# An antibody against a bacterial antibiotic biosynthesis monooxygenase

The surface covered by this antibody Fv lay where helices met a stretch of strand on its target, a bacterial antibiotic biosynthesis monooxygenase. It mixed aromatic and aliphatic side chains with charged ones. All structures here were computed, and every verdict on binding is a prediction drawn from a modelled interface, not a measurement.

Target sequence: MVIQYVRYKIEKEDAEKFIAAHRKASEELDNSEVCLGHELTQCEEDPERFILRIEWSSVEDHMNGFRKSVQFRKVFEQIGFFLDAVEEMNHYHLTDIASRRAKGNDIPLSGV

Starting antibody: VH: QVQLQHSGGGLEQPGGSLRISCAASGFKRSNGIYSWVRQAPGKGLQWVSTILSILRMDHYADSVRGRFTVSRDTSKNMVYLQMNSLRVEDTALYYCVKKPGKSDFWGQGTLVTVSS VL: DIQMTQSPATLSVSPGETVTLSCRASQSVGVGLAWYRHKAGQAPMILVSGMLERASGAPARFSGSGYGTEFTLTITSLQSEDFAVYYCLQVFSGTNTFGQGTKVEVK

Predicted starting complex, target first:
């Protein structure tokens, strides 16, 4: 399993369109068996910044599987207008350094 | 202030090779989608190739696939088109285009002539 | 490649007329279609972006509509600078394909 982080800088006038386009694209991610999870987050300090976090079964399954699929073509149709706003995209493997508190309805941010 | 500066055009023989270049400067963001678009004499606009290097994506028109390679040097803000196995029908004015179909910007173009 | 077919090939009209240009895609492109005006000796000018929005700096007389495989550009009250070649461009499908163009000429 690898994690892909995609960092966007989205102009303020485009933010609503970006979120709507991404919501449609997320349905095609959900249809892919090699996409193990995804989330879109918006920066608190700078609302023009977003991070898309995608879990893939492997780099190979992403780059040589998903990227050749009909699901990818449909994702690209929805978000292609915004792909010039990508500032960074890389794959990361988990280290053994991770922790999550599992109590209550509120989950506090760890490490801060 | 924003500029797409072309270089590298010229005359070549069929079967030859040529590399054309586009230097991007003055843009708020230099990353993004870049395309090569060409216009042969008396013909319409033809898309040739697109690169989005940050996503590791490059695409080619069927007529040039396997012969042309688009690449980018992000440290120099350069976009390249390597043209191999040139044919007479590749003769055209070649444009570099940033963000085609959005807030795009077109370079002035560079002429490539392929004749024996 | 996705094929883009424009019609008519040539349109002869008078200044001040309203015209509609058509573009058909060989497969669905969603809303991912842009329109350009190209005058000889100049770079192409984008009129409608690939979200069917009038491009910044494009005159208000230009509007685009369509979805999927069928698209139109409407030009109200043609001006002298509008006698040119018009192209549709499909975008956001991995490739970018131009139509063959529609020449708009003075009657």
């Amino acid at each position: 399993m690898v994690i892909q982080y995609v960092r966007y800088k989205i102009e303020k006038e485009d933010a609503e369109k970006f979120i709507a386009a991404h919501r449609k694209a997320s349905e095609e991610l959900d249809n892919s068996e090699v996409c193990l999870g995804h989330e879109l987050t918006q920066c608190e300090e700078d609302p023009e910044r977003f991070i898309l976090r995608i879990e893939w079964s492997s780099v190979e399954d992403h780059m040589n599987g998903f990227r050749k699929s009909v699901q990818f073509r449909k994702v690209f149709e929805q978000i292609g207008f915004f792909l010039d706003a990508v500032e960074e995209m890389n794959h990361y493997h988990l280290t053994d350094i991770a922790s999550r508190r599992a109590k209550g309805n509120d989950i506090p941010l760890s490490g801060v | 202030q924003v500029q797409l500066q072309h270089s590298g055009g010229g005359l070549e023989q069929p079967g030859g090779s040529l590399r054309i270049s586009c230097a991007a400067s003055g843009f708020k963001r230099s990353n993004g989608i870049y395309s090569w678009v060409r216009q042969a004499p008396g013909k319409g606009l033809q898309w040739v190739s697109t690169i989005l290097s940050i996503l590791r994506m490059d695409h080619y028109a069927d007529s040039v696939r396997g012969r042309f390679t688009v690449s980018r040097d992000t440290s120099k803000n350069m976009v390249y088109l390597q043209m191999n196995s040139l044919r007479v029908e590749d003769t055209a004015l070649y444009y570099c285009v940033k963000k085609p179909g959005k807030s795009d910007f077109w370079g002035q173009g560079t002429l490539v002539t392929v004749s024996s | 490649d996705i094929q883009m077919t424009q019609s008519p090939a040539t349109l002869s009209v008078s200044p001040g007329e309203t015209v509609t240009l058509s573009c058909r895609a060989s497969q669905s492109v969603g809303v991912g279609l842009a329109w350009y005006r190209h005058k000889a000796g100049q770079a192409p000018m984008i009129l409608v972006s690939g979200m069917l929005e009038r491009a910044s700096g494009a005159p208000a007389r230009f509007s685009g509509s369509g979805y999927g495989t069928e698209f139109t550009l409407t030009i109200t009250s043609l001006q002298s600078e509008d006698f040119a070649v018009y192209y549709c461009l499909q975008v956001f499908s991995g490739t970018n394909t131009f139509g063959q163009g529609t020449k708009v000429e003075v009657k």

Numbering runs sequentially along each chain. Antibody residues carry the prefix VH or VL, and unprefixed residues belong to the target. Each round mutated the running best and was compared with it.

## Asp84 and the neighbouring strand

Round 1 tested VH K102Y in CDR-H3. VH Lys102 had lain against Phe81 and Asp84, hydrogen bonding to the backbone of the first and forming a salt bridge with the second. The variant ranked worse and was dropped. It could not be placed reliably on the target, so its contacts were unknown. Tyrosine has no positive charge, and losing the partner for Asp84 was a plausible cost.

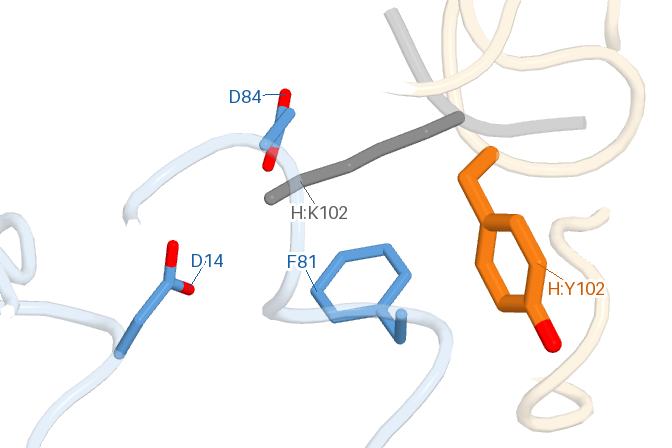
VH K102Y near Asp14, Phe81 and Asp84, with the old side chain in gray, the new one in orange and target residues in blue. In every panel, a dashed line is a polar contact in that particular model; the text follows the consensus of the predictions, so the two can differ.

Round 2 combined VH I54V + VL F92L. In CDR-H2, VH Ile54 had rested on Val86, Glu87 and Glu88, while VL Phe92 in CDR-L3 had covered Gly80 and Phe81. Predicted affinity was essentially unchanged, and the starting design stayed the running best. VH Val54 kept Val86 and Glu88, and VL Leu92 touched Glu77 instead of its predecessor's partners. Both sites seemed to tolerate a smaller hydrophobic side chain, although opposing effects could have cancelled.

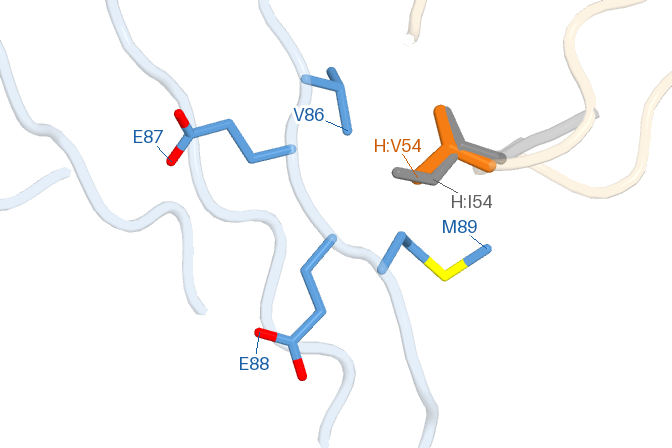
VH I54V beside Val86, Glu87, Glu88 and Met89.

## Phe72, Phe76 and the adjoining hydrophobic surface

Round 3 made VL G94E, at a CDR-L3 glycine that had only grazed Phe76. The variant outperformed the start by a wide margin in silico and became the running best. VL Glu94 lay against both Phe72 and Phe76. Nearby, VH Met57 traded Phe76 for Leu83, and VL Phe92 moved from Gly80 and Phe81 to Glu77. No salt bridge appeared for the glutamate, so the gain probably came from its side chain covering aromatic surface that glycine could not reach, perhaps helped by those rearrangements.

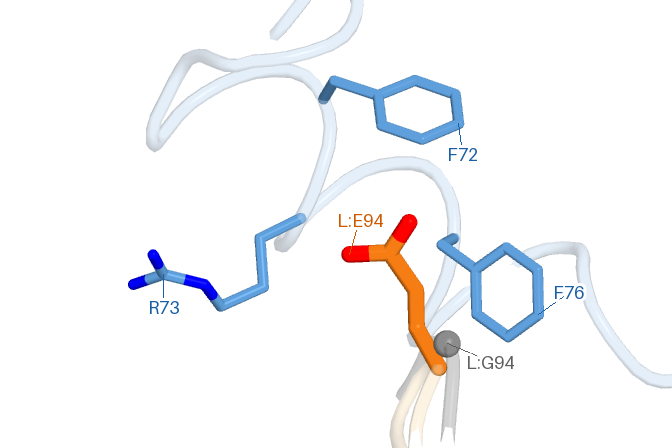
VL G94E with Phe72, Arg73 and Phe76.

In round 4, VH M57L replaced a CDR-H2 methionine that had touched Arg67, Phe72 and Leu83. Predicted affinity was lower, and the methionine stayed. VH Leu57 held on to Arg67 and Phe72 but missed Leu83, and a salt bridge between VH Arg29 and Glu11 also disappeared. Branched leucine reaches less far than flexible methionine, which may have mattered in this arrangement of the interface.

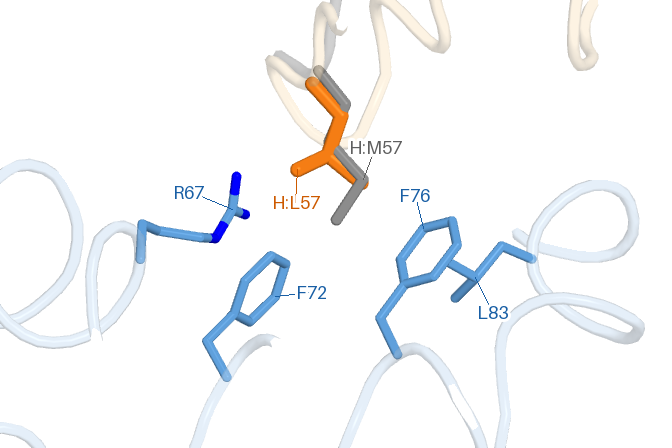
VH M57L among Arg67, Phe72, Phe76 and Leu83.

Round 5 paired VH L55K + VL F92Y. VH Leu55 in CDR-H2 had nestled against Leu83, Val86 and Met89 and made a backbone hydrogen bond to Arg67, while VL Phe92 had touched Glu77. The pair ranked far worse and was discarded. Modelling produced no trustworthy complex. Putting a charge among hydrophobic side chains, close to an arginine, made the lysine the likelier cause, but this round could not separate the mutations.

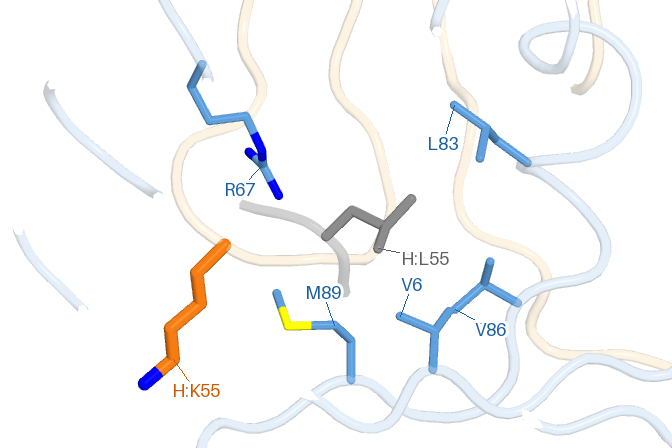
VH L55K, laid onto the earlier design's pose, with Val6, Arg67, Leu83, Val86 and Met89.

Round 6 changed neighbouring residues with VL S93Y + VL E94T. The serine had just brushed Phe76, and the glutamate had covered Phe72 and Phe76. This design underperformed badly in silico and was set aside. VL Tyr93 merely skimmed Phe76 and Glu77, VL Thr94 reached Phe76 but not Phe72, and VH Met57 lost Arg67. Threonine's shorter reach fitted the interpretation of round 3, though the bulky tyrosine may have shared the blame.

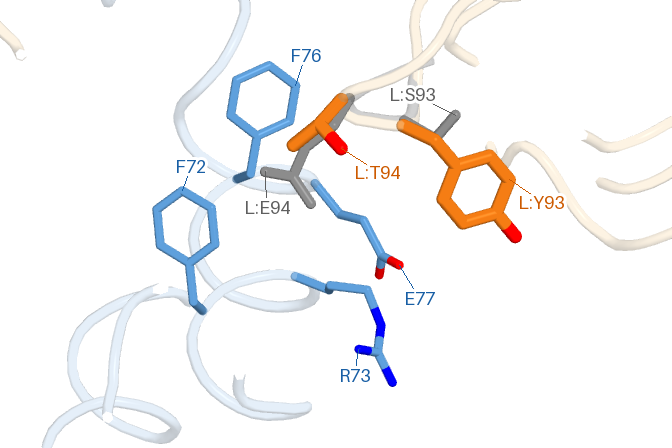
VL S93Y + VL E94T facing Phe72, Arg73, Phe76 and Glu77.

## Asp84 and the surface around Met89

Round 7 introduced VH K102H, where the lysine had contacted Phe81 and paired with Asp84. Predicted affinity fell sharply, so the running best was unchanged. VH His102 still touched Phe81, but the salt bridge was gone. Histidine is shorter than lysine and mostly neutral at physiological pH. Together with round 1, this suggested that a positive charge here mattered while this residue was pairing with Asp84.

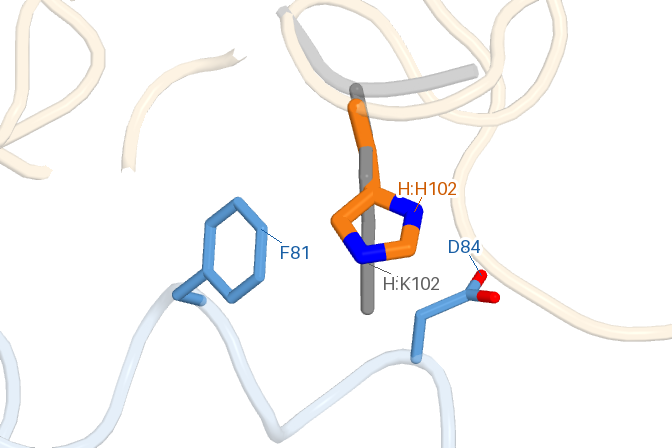
VH K102H next to Phe81 and Asp84.

Round 8 brought in VH R56Y + VL F92W. VH Arg56 in CDR-H2 had leaned on Met63, and VL Phe92 on Glu77. The variant ranked worse and was not kept. VH Tyr56 added Met89 to its contacts and VL Trp92 added Phe81, while VH Met57 exchanged Arg67 for Phe76. These contacts did not readily explain the decline, and neither mutation was tested alone. Touching more of the target was evidently no guarantee of a better prediction.

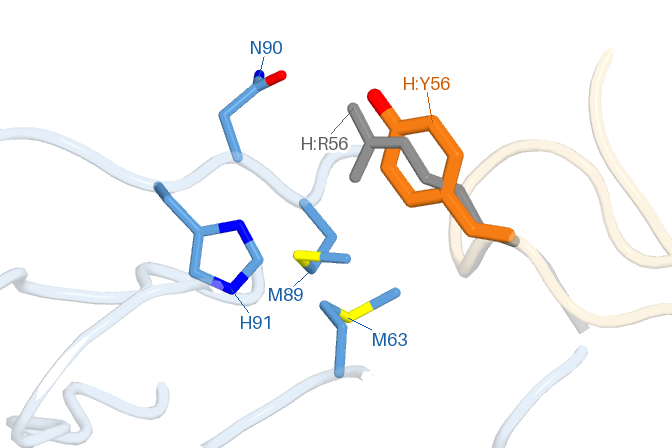
VH R56Y with Met63, Met89, Asn90 and His91.

Round 9 tried VH L55N by itself, replacing the leucine that sat against Leu83, Val86 and Met89 and bonded through its backbone to Arg67. Predicted affinity was much lower, and the leucine was retained. No dependable binding arrangement emerged. Asparagine is close to leucine in size but polar, so the result pointed to a need for hydrophobic packing here, in keeping with round 5.

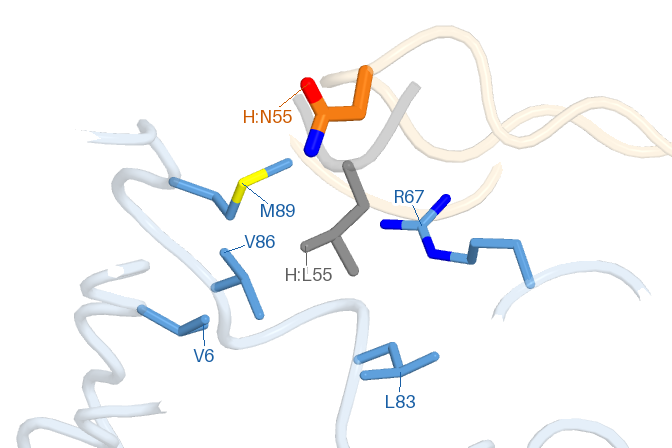
VH L55N, overlaid on the earlier design's pose, with Val6, Arg67, Leu83, Val86 and Met89.

Round 10 applied VH I33H + VH L55Y. VH Ile33 in CDR-H1 had touched Asp84, and VH Leu55 had occupied the same hydrophobic patch as before. The combination ranked far worse and was abandoned. Again the antibody's placement was uncertain. Tyrosine may have been too large or too polar for the patch, although the histidine could also have contributed. Every variant lacking VH Leu55 had now suffered a large predicted loss.

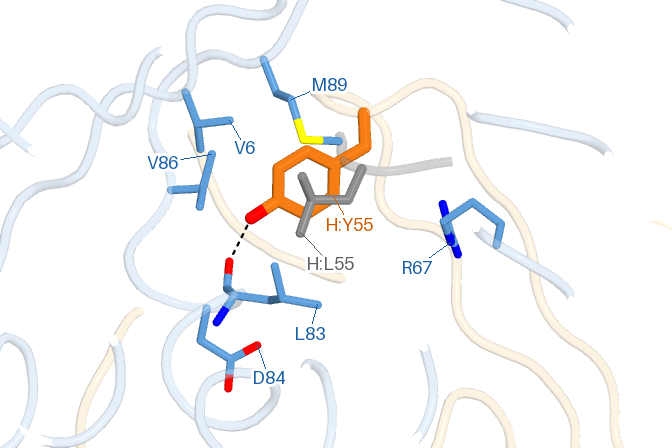
VH L55Y with Val6, Arg67, Leu83, Asp84, Val86 and Met89.

## Around Asp14 and Phe81

Round 11 made VH G101R, at a CDR-H3 glycine that had scarcely met Phe81. The variant outperformed the running best in silico and replaced it. VH Arg101 lay against Glu11, Asp84 and Ala85 and formed salt bridges with Glu11, Asp14 and Asp84. A long, positive side chain probably suited this acidic cluster. VH Arg56 also gained a backbone hydrogen bond to Arg67. The gain came despite VH Arg29 losing its bridge to Glu11, VH Ile54 losing Val86, and VL Glu53 approaching the similarly charged Asp14.

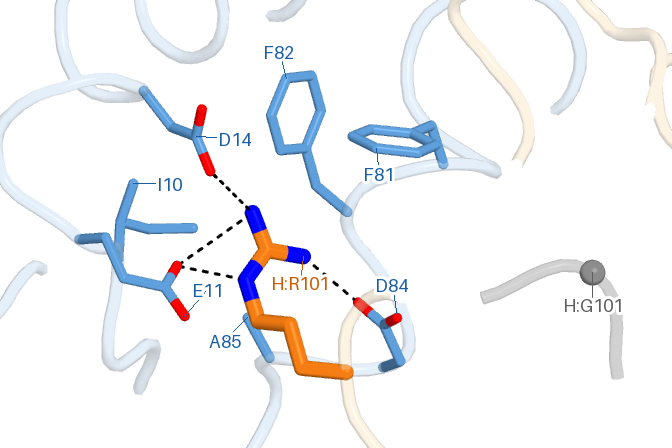
VH G101R, with the old binder laid onto the new pose, near Glu11, Asp14, Phe81, Phe82, Asp84 and Ala85.

Round 12 joined VH P100E + VH K102H. The proline had made only glancing contact with Asp84, and the lysine had by now shifted its salt bridge to Asp14. Predicted affinity was higher, and both mutations entered the running best. VH Glu100 still hardly touched Asp84, while VH His102 rested on Asp14 and hydrogen bonded to it. VH Arg29 gained a hydrogen bond to the Asp84 backbone, VH Ile33 reached Leu83, and VH Met57 regained Phe76. VH Arg101 gave up its Glu11 bridge and its packing against Asp84, and VH Arg56 lost its bond to Arg67.

The histidine that had been so costly in round 7 thus belonged to an improved design. Possibly VH Arg101 now supplied the loop's positive charge, and removing the proline let the loop settle differently. Neither mutation could be credited alone.

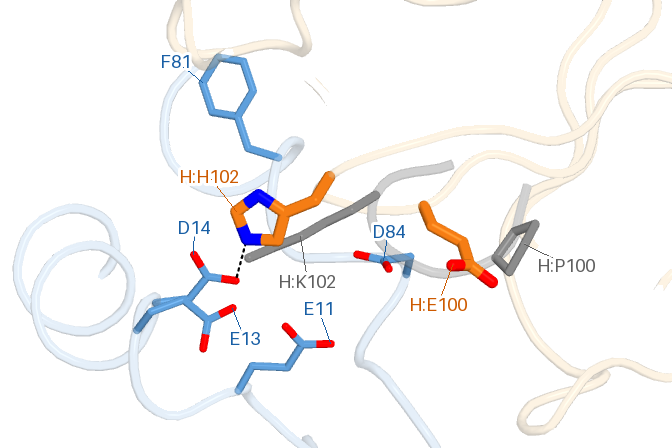
VH P100E + VH K102H with Glu11, Glu13, Asp14, Phe81 and Asp84.

Round 13 tested VL G32Y in CDR-L1, where the glycine had only brushed Phe81. The variant underperformed in silico and was rejected. VL Tyr32 lay against Phe81 and hydrogen bonded to the Gln78 backbone, and VH Arg101 moved away from the like charge of Lys17. However, VH His102 no longer packed against Asp14, and VH Arg56 lost a hydrogen bond to the Met89 backbone. The ring may have made its own contacts at the expense of the fit elsewhere.

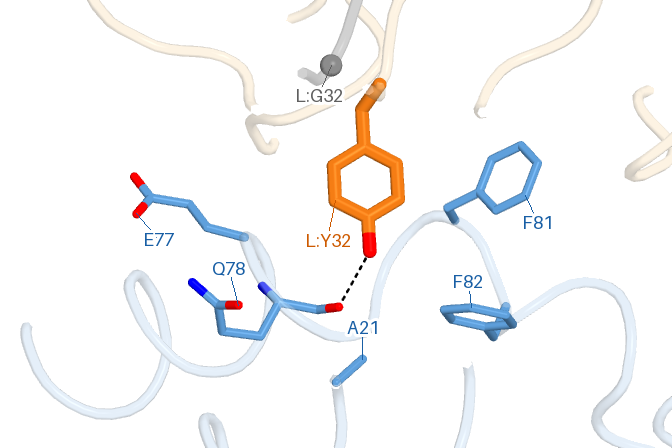
VL G32Y near Ala21, Glu77, Gln78, Phe81 and Phe82.

## From Arg67 to Leu83

Round 14 combined VH I33V + VL F92Y. The isoleucine had touched Leu83 and Asp84, and the phenylalanine Glu77. The variant ranked about level with the running best, which stayed in place. VH Val33 kept only Asp84, VL Tyr92 added a hydrogen bond to Glu77, and VH Arg56 lost its bond to the Met89 backbone. Gains and losses may have balanced. That VL Tyr92 was tolerated here strengthened the suspicion against VH Lys55 in round 5.

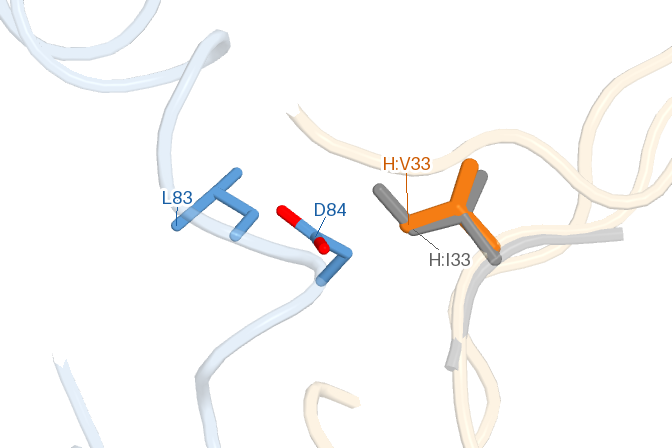
VH I33V beside Leu83 and Asp84.

Round 15 revisited VH M57L, with the methionine now lying on Arg67, Phe72 and Phe76. Predicted affinity held roughly steady, and the mutation was not adopted. VH Leu57 kept Arg67 and Phe72 but not Phe76, and the bond from VH Arg56 to the Met89 backbone was again lost. Unlike in round 4, there was no Leu83 contact to give up, which might explain why leucine was tolerated.

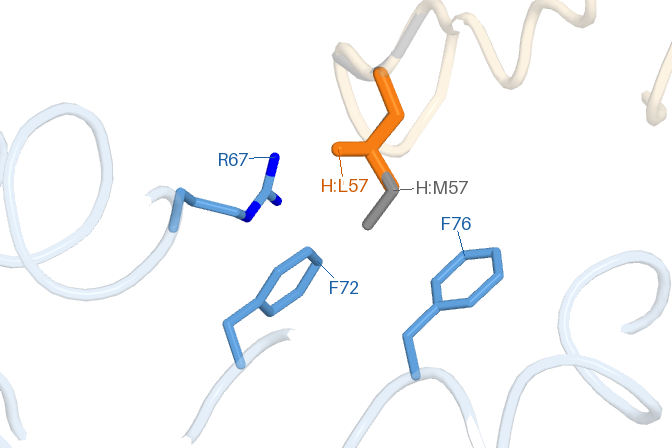
VH M57L with Arg67, Phe72 and Phe76.

## The whole complex

The best design overall came from round 12 and carried VH P100E + VH G101R + VH K102H + VL G94E. It ranked far better than the start, and its interface was predicted with confidence.

Final antibody: VH: QVQLQHSGGGLEQPGGSLRISCAASGFKRSNGIYSWVRQAPGKGLQWVSTILSILRMDHYADSVRGRFTVSRDTSKNMVYLQMNSLRVEDTALYYCVKKERHSDFWGQGTLVTVSS VL: DIQMTQSPATLSVSPGETVTLSCRASQSVGVGLAWYRHKAGQAPMILVSGMLERASGAPARFSGSGYGTEFTLTITSLQSEDFAVYYCLQVFSETNTFGQGTKVEVK

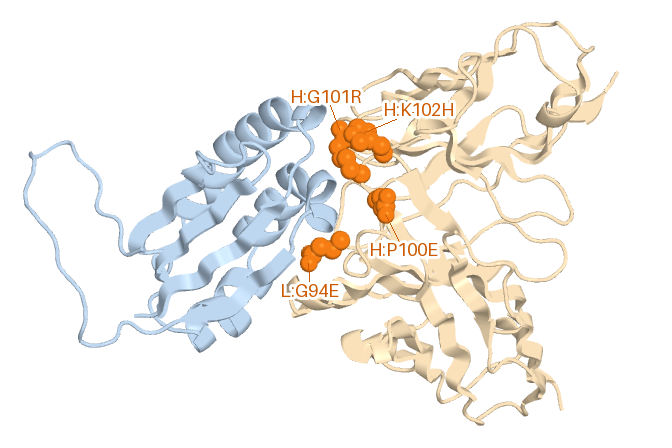
The final complex, with the target in pale blue, the antibody in pale orange and side chains that differ from the start as orange spheres.

## What this target wants from a binder

The predictions favored a compact hydrophobic side chain against Leu83, Val86 and Met89, as VH Leu55 provided. Designs with a charged, polar or aromatic replacement all ranked far worse, though only asparagine was tested alone. Near Phe72 and Phe76, they favored a side chain long enough to cover aromatic surface, such as VL Glu94. Methionine at VH 57 was as good as leucine or better, depending on the background.

Around Asp14 and Asp84, the models favored positive charge and hydrogen bond donors. In the final design, VH Arg101 formed a salt bridge with Asp14, VH His102 hydrogen bonded to it, and VH Arg29 paired with Asp84. Replacing VH Lys102 was favorable only with VH Arg101 and VH Glu100 present.

VH 33, VH 54 and VL 92 appeared to accept conservative changes, judging from paired mutations. The predictions argued against leaving the acidic cluster short of positive partners and against adding large rings simply to touch more surface: designs with tyrosine at VL 32, VL 93 or VH 56 all ranked worse.